Biochemist: The target is protein spaetzle from Drosophila melanogaster: VGGSDERFLCRSIRKLVYPKKGLRADDTWQLIVNNDEYKQAIQIEECEGADQPCDFAANFPQSYNPICKQHYTQQTLASIKSDGELDVVQNSFKIPSCCKCALKTGLEHHHHHH

The starting minibinder is: MEEEEDDLEIIEWLIQLIKKIMKMLEKLKKKGDDEDFEKKKKKLKRILKILMNILFSAMKELEEELQ

Predicted starting complex, target first:
């Protein structure tokens, strides 16, 4: 599913995971409820080469810098709030969602600015 | 190997939370005349069960990694 034969410029792996911890948008870790009795599956997509050149980078003009970037989305999961008050809460977690080829030095309209 | 380190961190984290809940439950046991304390005690017991189940799951995964 994320392969070079479809001309995707960044390779990635999709997998189903049952995380026991996750990173919230405020960069704090929290335990996620996943055990044999209660499962919260999420599908993730991780870059195989985050921050590396995209496929076919040599075919871009030298003024472009095509780099594979890991993107994230928010997903709500049942988790354990542990800072002061213990509770089971629904929280939003930062989840790897896709891998995109990004041009770091700007768009073609702006490549002449020095 | 990397999964072993993550499982150990989660296990340590769970143990600390379980110890916290046990202390909170002991304090509530001493205050046994208040209906609000009974609701809090029931909630903490539910959370304790959830944490114990996560702990057992993590310990099983660690045991499988060591084989």

Structural biologist: Every structure and effect on binding described here comes from computation, not experiment.

Biochemist: What is the impact on binding of changing the binder's Lys60 to Arg?

Structural biologist: Predicted binding strength increases. Both side chains reach from helix 2 to form a salt bridge with the target's Asp36, so the contacts alone don't explain the gain. This variant becomes the reference, the design to beat.

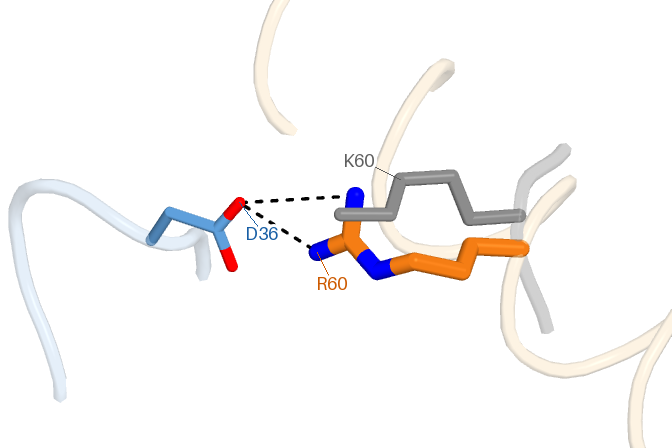
Lys60 to Arg beside target Asp36, with the old side chain gray, the new one orange and target residues blue. Here and below, any dashes link polar atoms that lie close in one sampled model; the text goes by what most predictions agree on, which may be fewer bonds.

Biochemist: Is binding worse or better with Leu17 to Ala, Ile21 to Ala, Ser57 to Pro and Arg60 to Asn?

Structural biologist: Far worse, by prediction, and the binder can't be placed reliably. In the reference, Leu17 and Ile21 lie by target Leu86, Ser57 hydrogen-bonds to target Lys20, and Arg60 pairs with target Asp36. Proline may disrupt helix 2, but no substitution is isolated. The reference stays.

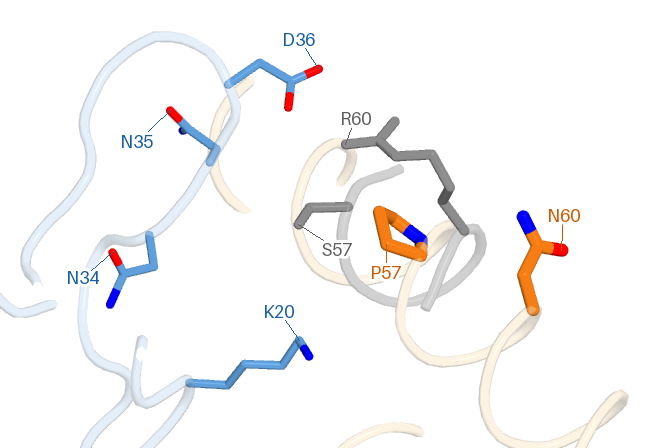
Ser57 to Pro and Arg60 to Asn, with target Lys20, Asn34, Asn35 and Asp36.

Biochemist: Does Glu9 to Arg make this a weaker binder?

Structural biologist: Yes, far weaker in the prediction, with no trustworthy bound arrangement. Glu9, in helix 1, forms a salt bridge with target Lys21. Arginine would bring a positive charge toward that lysine, so repulsion is a plausible cause. We keep Glu9.

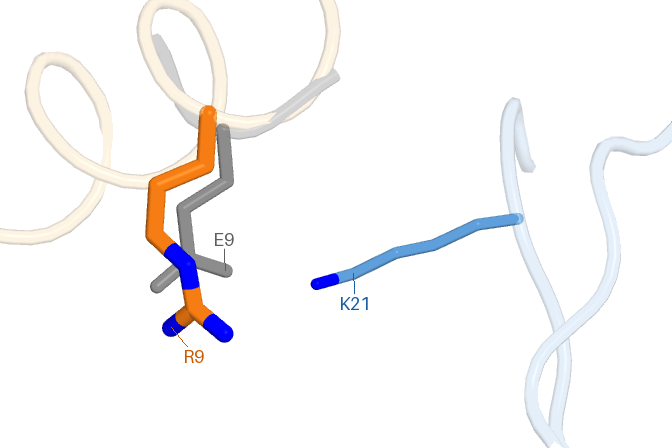
Glu9 to Arg, with target Lys21.

Biochemist: How does Glu61 to Asp look for binding?

Structural biologist: Promising: modelled binding improves. Either acid forms a salt bridge from helix 2 to target Lys20. Aspartate is one carbon shorter and may hold that pairing with less freedom to give up. Asp61 joins the reference.

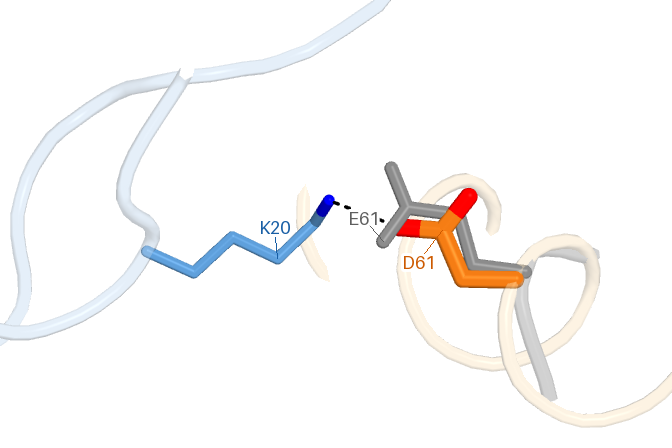
Glu61 to Asp, with target Lys20.

Biochemist: Does a variant with Glu2 to Val, Lys43 to Arg, Ile47 to Leu and Ile54 to Met bind more tightly than the reference?

Structural biologist: Yes, it is predicted to bind more tightly. In helix 2, Met54 rests on the target's Val33 and Ile80, a nonpolar setting that suits it, whereas isoleucine lay against target Lys20. Arg43 retains the salt bridges to target Glu85 and Asp87 and adds a hydrogen bond to the backbone of Leu86. Leu47 packs much as isoleucine did.

The binder's N-terminal tail also engages: Val2 grazes the target, and Met1 meets target Leu23 and the backbone of Lys94. Binder Asp7 gains a salt bridge to target Lys20, while Ser57 loses its hydrogen bond there. The credit can't be divided, and all four carry forward.

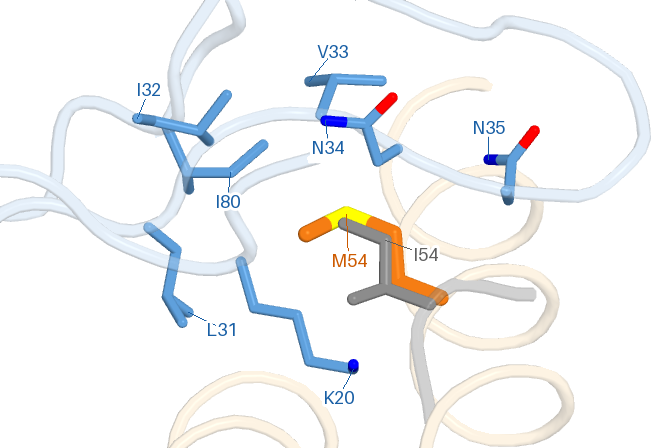
Ile54 to Met, with target residues including Lys20, Val33 and Ile80.

Biochemist: What does Ser57 to His do to binding strength?

Structural biologist: The computed strength is essentially unaffected. Serine only brushes the target's Asn34 and Asn35. The larger histidine settles against Asn35, but that contact with a polar loop apparently adds little. Ser57 stays.

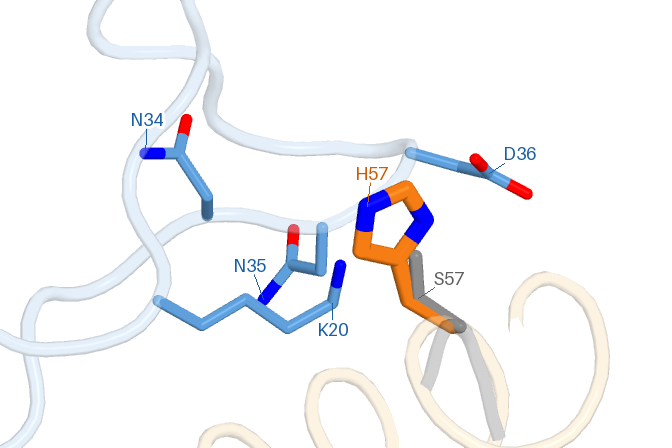
Ser57 to His, with target Lys20, Asn34, Asn35 and Asp36.

Biochemist: Is binding worse or better with Arg46 to Ala, Lys49 to Leu, Asn53 to His and Met54 to Tyr?

Structural biologist: Far worse, as modelled. Tyr54 loses methionine's contact with target Ile80 and spreads across the target's Lys20 and Ile32 through Asn35, making backbone hydrogen bonds. His53 gives up asparagine's hydrogen bond to target Glu37, and binder Ile50 comes off target Val33. Positions 46 and 49 had little or no contact. I suspect the bulky tyrosine disturbs the nonpolar fit, though it isn't tested alone. None is kept.

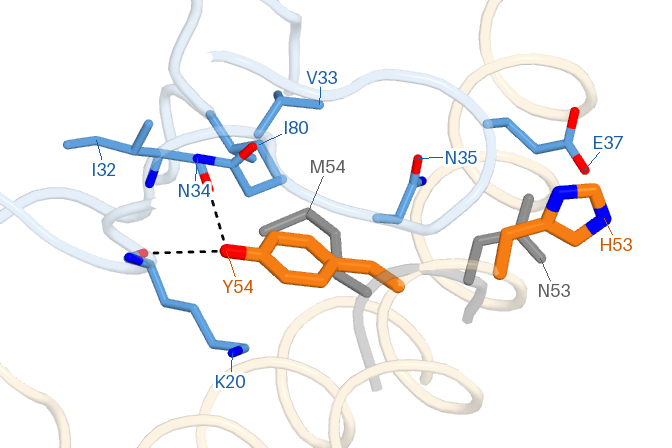
Met54 to Tyr and Asn53 to His, with target residues including Val33, Asn35, Glu37 and Ile80.

Biochemist: Do Glu9 to Gln, Lys20 to Met and Lys49 to Leu weaken the binder?

Structural biologist: No, predicted binding is about the same. Gln9 loses the salt bridge to target Lys21, Met20 leans on target Leu86 just as lysine did, and Leu49 no longer grazes target Glu37. A neutral residue is tolerated at position 9 here, which suggests that arginine's trouble was its added positive charge more than the missing bridge. The reference stands.

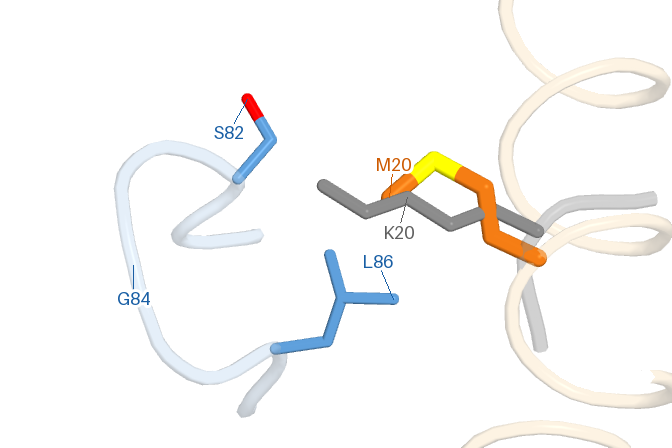
Binder Lys20 to Met, with target Ser82, Gly84 and Leu86.

Biochemist: How do Glu3 to Phe, Trp13 to Asp and Ile21 to Ala look?

Structural biologist: Favorable: computed binding improves. Glu3 had no lasting contact, whereas Phe3 nestles among the target's Pro19, Ile44, Ile95 and Pro96, a hydrophobic patch well suited to an aromatic ring. Beside it, Val2 now packs against target Leu23 and Tyr72 and hydrogen-bonds backbone to backbone with Leu23, while Met1 lets go.

In helix 1, Asp13 trades tryptophan's broad packing, including on target Trp29, for a salt bridge to target Lys21, still touching Leu31. Ala21 nearly loses contact with target Leu86. The anchored tail is an appealing explanation, but the three arrive together, and all enter the reference.

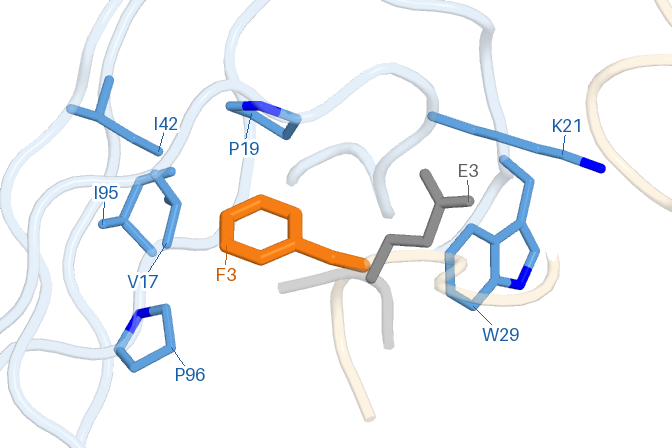
Glu3 to Phe, with target residues including Pro19, Ile95 and Pro96.

Biochemist: Does the variant with Met1 to Phe, Ile10 to Leu, Ala58 to Leu and Asp61 to Asn bind more tightly?

Structural biologist: No, less tightly in the prediction. Neutral Asn61 loses the salt bridge to target Lys20. The other three keep their partners, but binder Asp13 and Leu14 come off target Leu31, and Met54 off target Ile80. Either the missing charge or a shift caused by the new leucines could be responsible. The reference is retained.

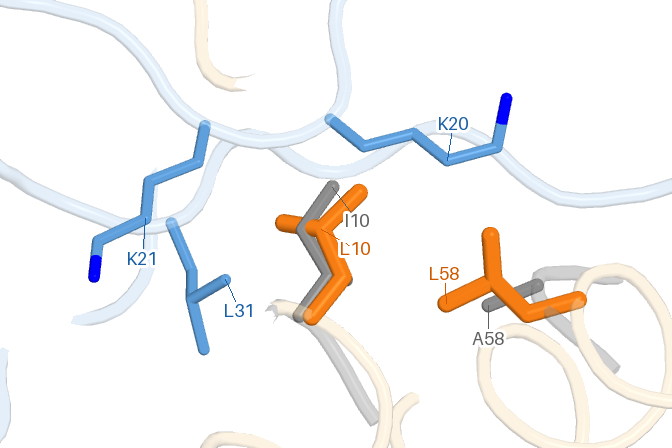
Ile10 to Leu and Ala58 to Leu, with target Lys20, Lys21 and Leu31.

Biochemist: What is the impact of Lys27 to Glu?

Structural biologist: Predicted binding strength is unaffected. Neither side chain at this helix 1 position makes lasting contact with the target, probably why reversing the charge matters so little. Lys27 stays.

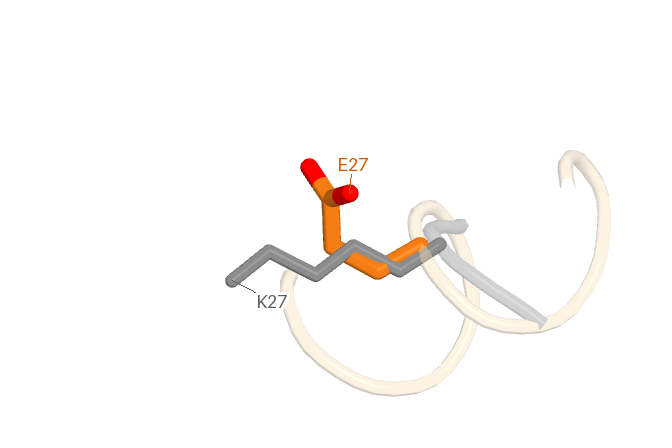
Lys27 to Glu, with no target residue close enough to draw.

Biochemist: Is binding worse or better with Phe3 to Ile, Asn53 to Gly, Ser57 to Lys and Asp61 to Glu?

Structural biologist: Worse, by prediction. Ile3 leaves phenylalanine's hydrophobic patch and merely skims target Trp29, so being nonpolar seems not to be enough. Gly53 largely releases target Asn35, which Lys57 now touches. Glu61 keeps the salt bridge to target Lys20 but undoes an earlier gain. Positions 3 and 61 are my suspects, and the variant is dropped.

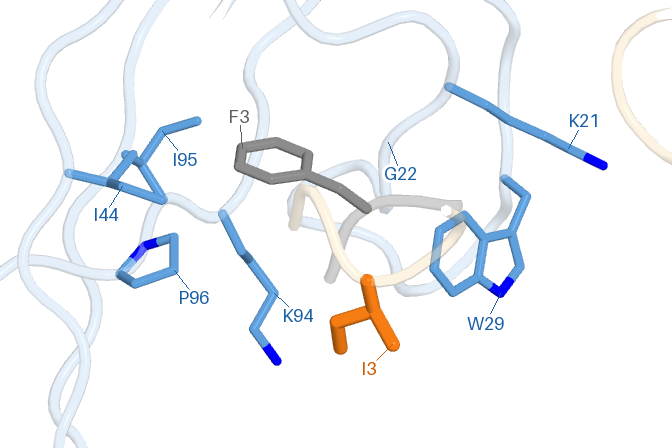
Phe3 to Ile, with target residues including Trp29, Ile44, Ile95 and Pro96.

Biochemist: Do Leu17 to Val, Asn53 to Gly and Ser57 to Lys make a weaker binder?

Structural biologist: No, modelled binding is about level. Val17 keeps leucine's light touch on the target's Leu31, Ile80, Ser82 and Leu86. Gly53 again loosens from target Asn35, and Lys57 sits near the like charge of target Lys20, perhaps offset by binder Asp7 pairing with that lysine. Tolerance of Gly53 and Lys57 here supports blaming positions 3 and 61 for the previous loss. The reference holds.

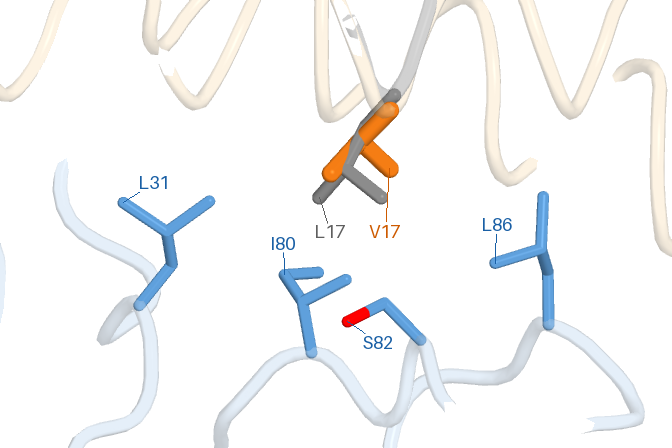
Leu17 to Val, with target Leu31, Ile80, Ser82 and Leu86.

Biochemist: How does Asn53 to Gly look by itself?

Structural biologist: Unremarkable, with predicted binding unchanged. Most of the packing against target Asn35 goes, but the backbone of binder Ile50 gains a hydrogen bond to that residue, which may compensate. The side chain seems dispensable, though the reference keeps it.

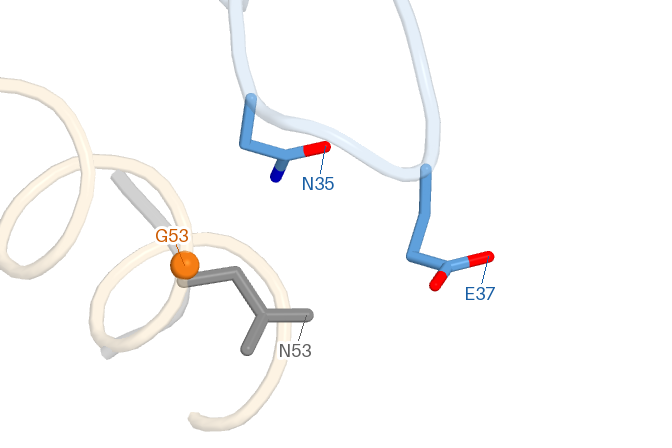
Asn53 to Gly, with target Asn35 and Glu37.

Biochemist: Does the variant with Val2 to Asp, Glu4 to Met, Ala58 to Leu and Arg60 to Tyr bind more tightly than the reference?

Structural biologist: No, it is expected to bind far less tightly. Val2 and Glu4 had made backbone hydrogen bonds to the target's Leu23 and Lys21, respectively. Their replacements lose contact, and even the unchanged Phe3 leaves target Pro19, Ile44 and Ile95. Charged aspartate plausibly suits valine's largely nonpolar site poorly, releasing the tail. But Tyr60 also loses the salt bridge to target Asp36, and Leu58 puts more bulk against target Lys20, so the cause isn't isolated. None carries forward.

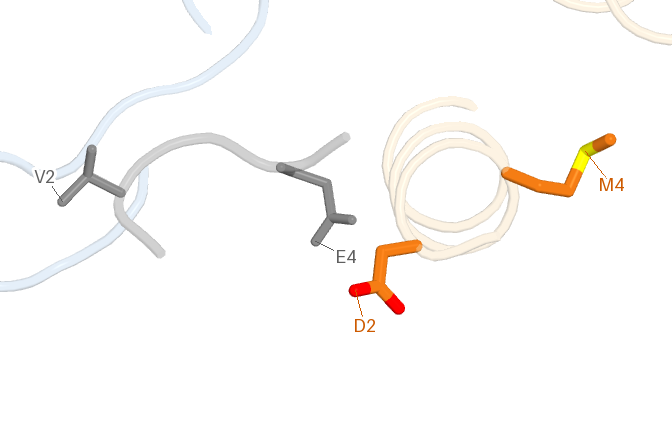
Val2 to Asp and Glu4 to Met, with the old binder laid onto the new pose and no target residue close enough to draw.

Biochemist: What is the effect of Lys20 to Arg, Lys41 to Val, Ile50 to Val and Arg60 to Glu?

Structural biologist: Computed binding strength is about the same. Arg20 preserves lysine's hydrogen bonds to the backbone of target Ser82 and Gly84, Val50 still meets target Val33, and position 41 stays out of contact. Glu60 puts like charge by target Asp36, yet the cost is either small or offset by new contacts, such as binder Lys49 pairing with target Glu37. The reference stays.

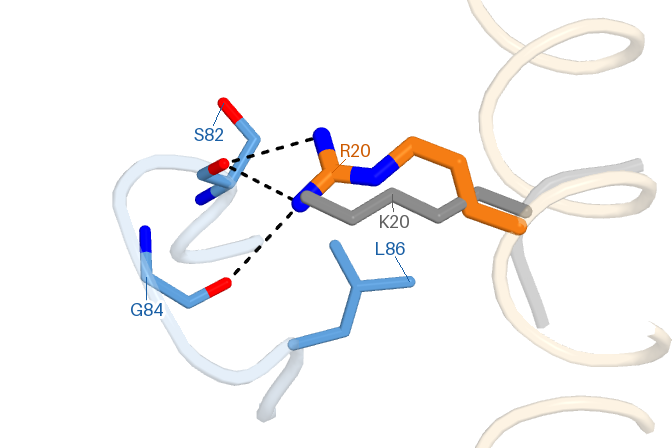
Binder Lys20 to Arg, with target Ser82, Gly84 and Leu86.

Biochemist: Is binding worse or better with Leu14 to Ile, Met24 to Arg, Ile50 to Val and Ser57 to Lys?

Structural biologist: Neither; the prediction is about unchanged. Ile14 and Val50 conserve the nonpolar contacts with target Leu31 and Val33. Arg24 lies along target Leu86 as methionine did and adds a hydrogen bond to the backbone of Gly84, while Lys57 again approaches target Lys20. Any gains and losses seem to cancel, and the reference is kept.

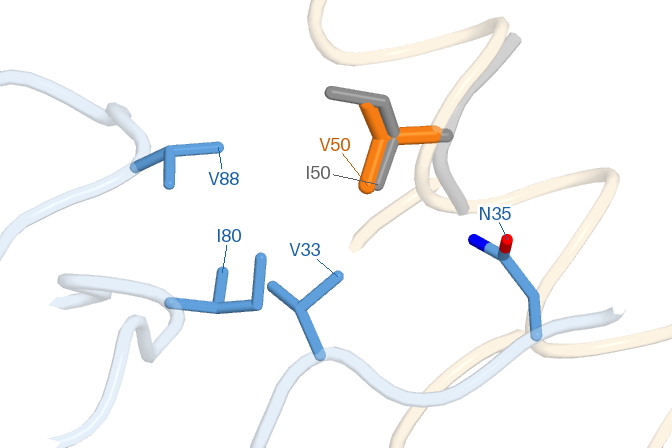
Ile50 to Val, with target Val33, Asn35, Ile80 and Val88.

Biochemist: Does Met1 to Asn weaken the binder?

Structural biologist: No, predicted binding is unchanged. Either residue only grazes target Trp29, so the tail's grip appears to come from the residues that follow. Met1 remains.

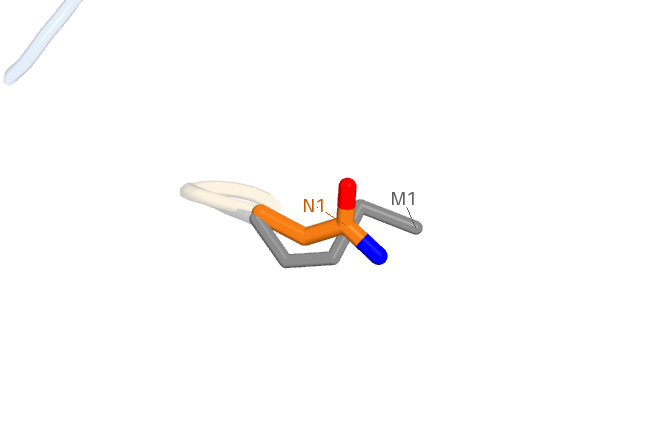
Met1 to Asn, with no target residue close enough to draw.

Biochemist: Which design is best overall?

Structural biologist: The reference that acquired Phe3, Asp13 and Ala21, on top of Val2, Arg43, Leu47, Met54, Arg60 and Asp61. It has a confidently modelled interface and is predicted to bind far better than the start.

Its sequence is: MVFEEDDLEIIEDLIQLIKKAMKMLEKLKKKGDDEDFEKKKKRLKRLLKILMNMLFSAMRDLEEELQ

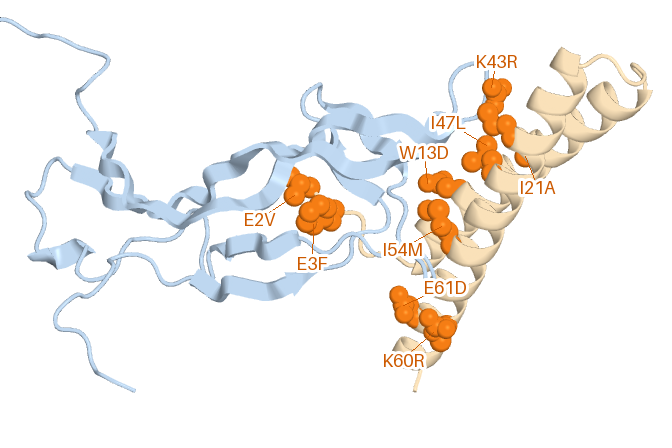
The final complex, with the target pale blue, the binder pale orange and side chains that differ from the start as orange spheres.

Biochemist: What does this target want from a binder?

Structural biologist: The predictions favor an anchored tail: valine at position 2 against the target's Leu23 and Tyr72, phenylalanine at 3 against its Pro19, Ile44, Ile95 and Pro96, and backbone hydrogen bonds from positions 2 and 4. Along the helices, they favor aliphatic side chains at 14, 47, 50, 51 and 54, covering target Leu31, Leu86, Val33 and Ile80.

Around that packing, the best design matches the target's charges: Asp13 for its Lys21, Asp61 for its Lys20, Arg43 for its Glu85 and Arg60 for its Asp36. The gains from Asp61 and Arg60 are the ones seen in isolation, although Arg60 seems replaceable. Binder positions 1, 27 and 53 look forgiving, as does 57 with histidine or lysine.

The clearest thing to avoid is arginine at 9, near target Lys21. Aspartate at 2, isoleucine at 3, tyrosine at 54, proline at 57, leucine at 58 and asparagine at 61 also warrant caution, though each appears only alongside other substitutions in variants predicted to bind worse.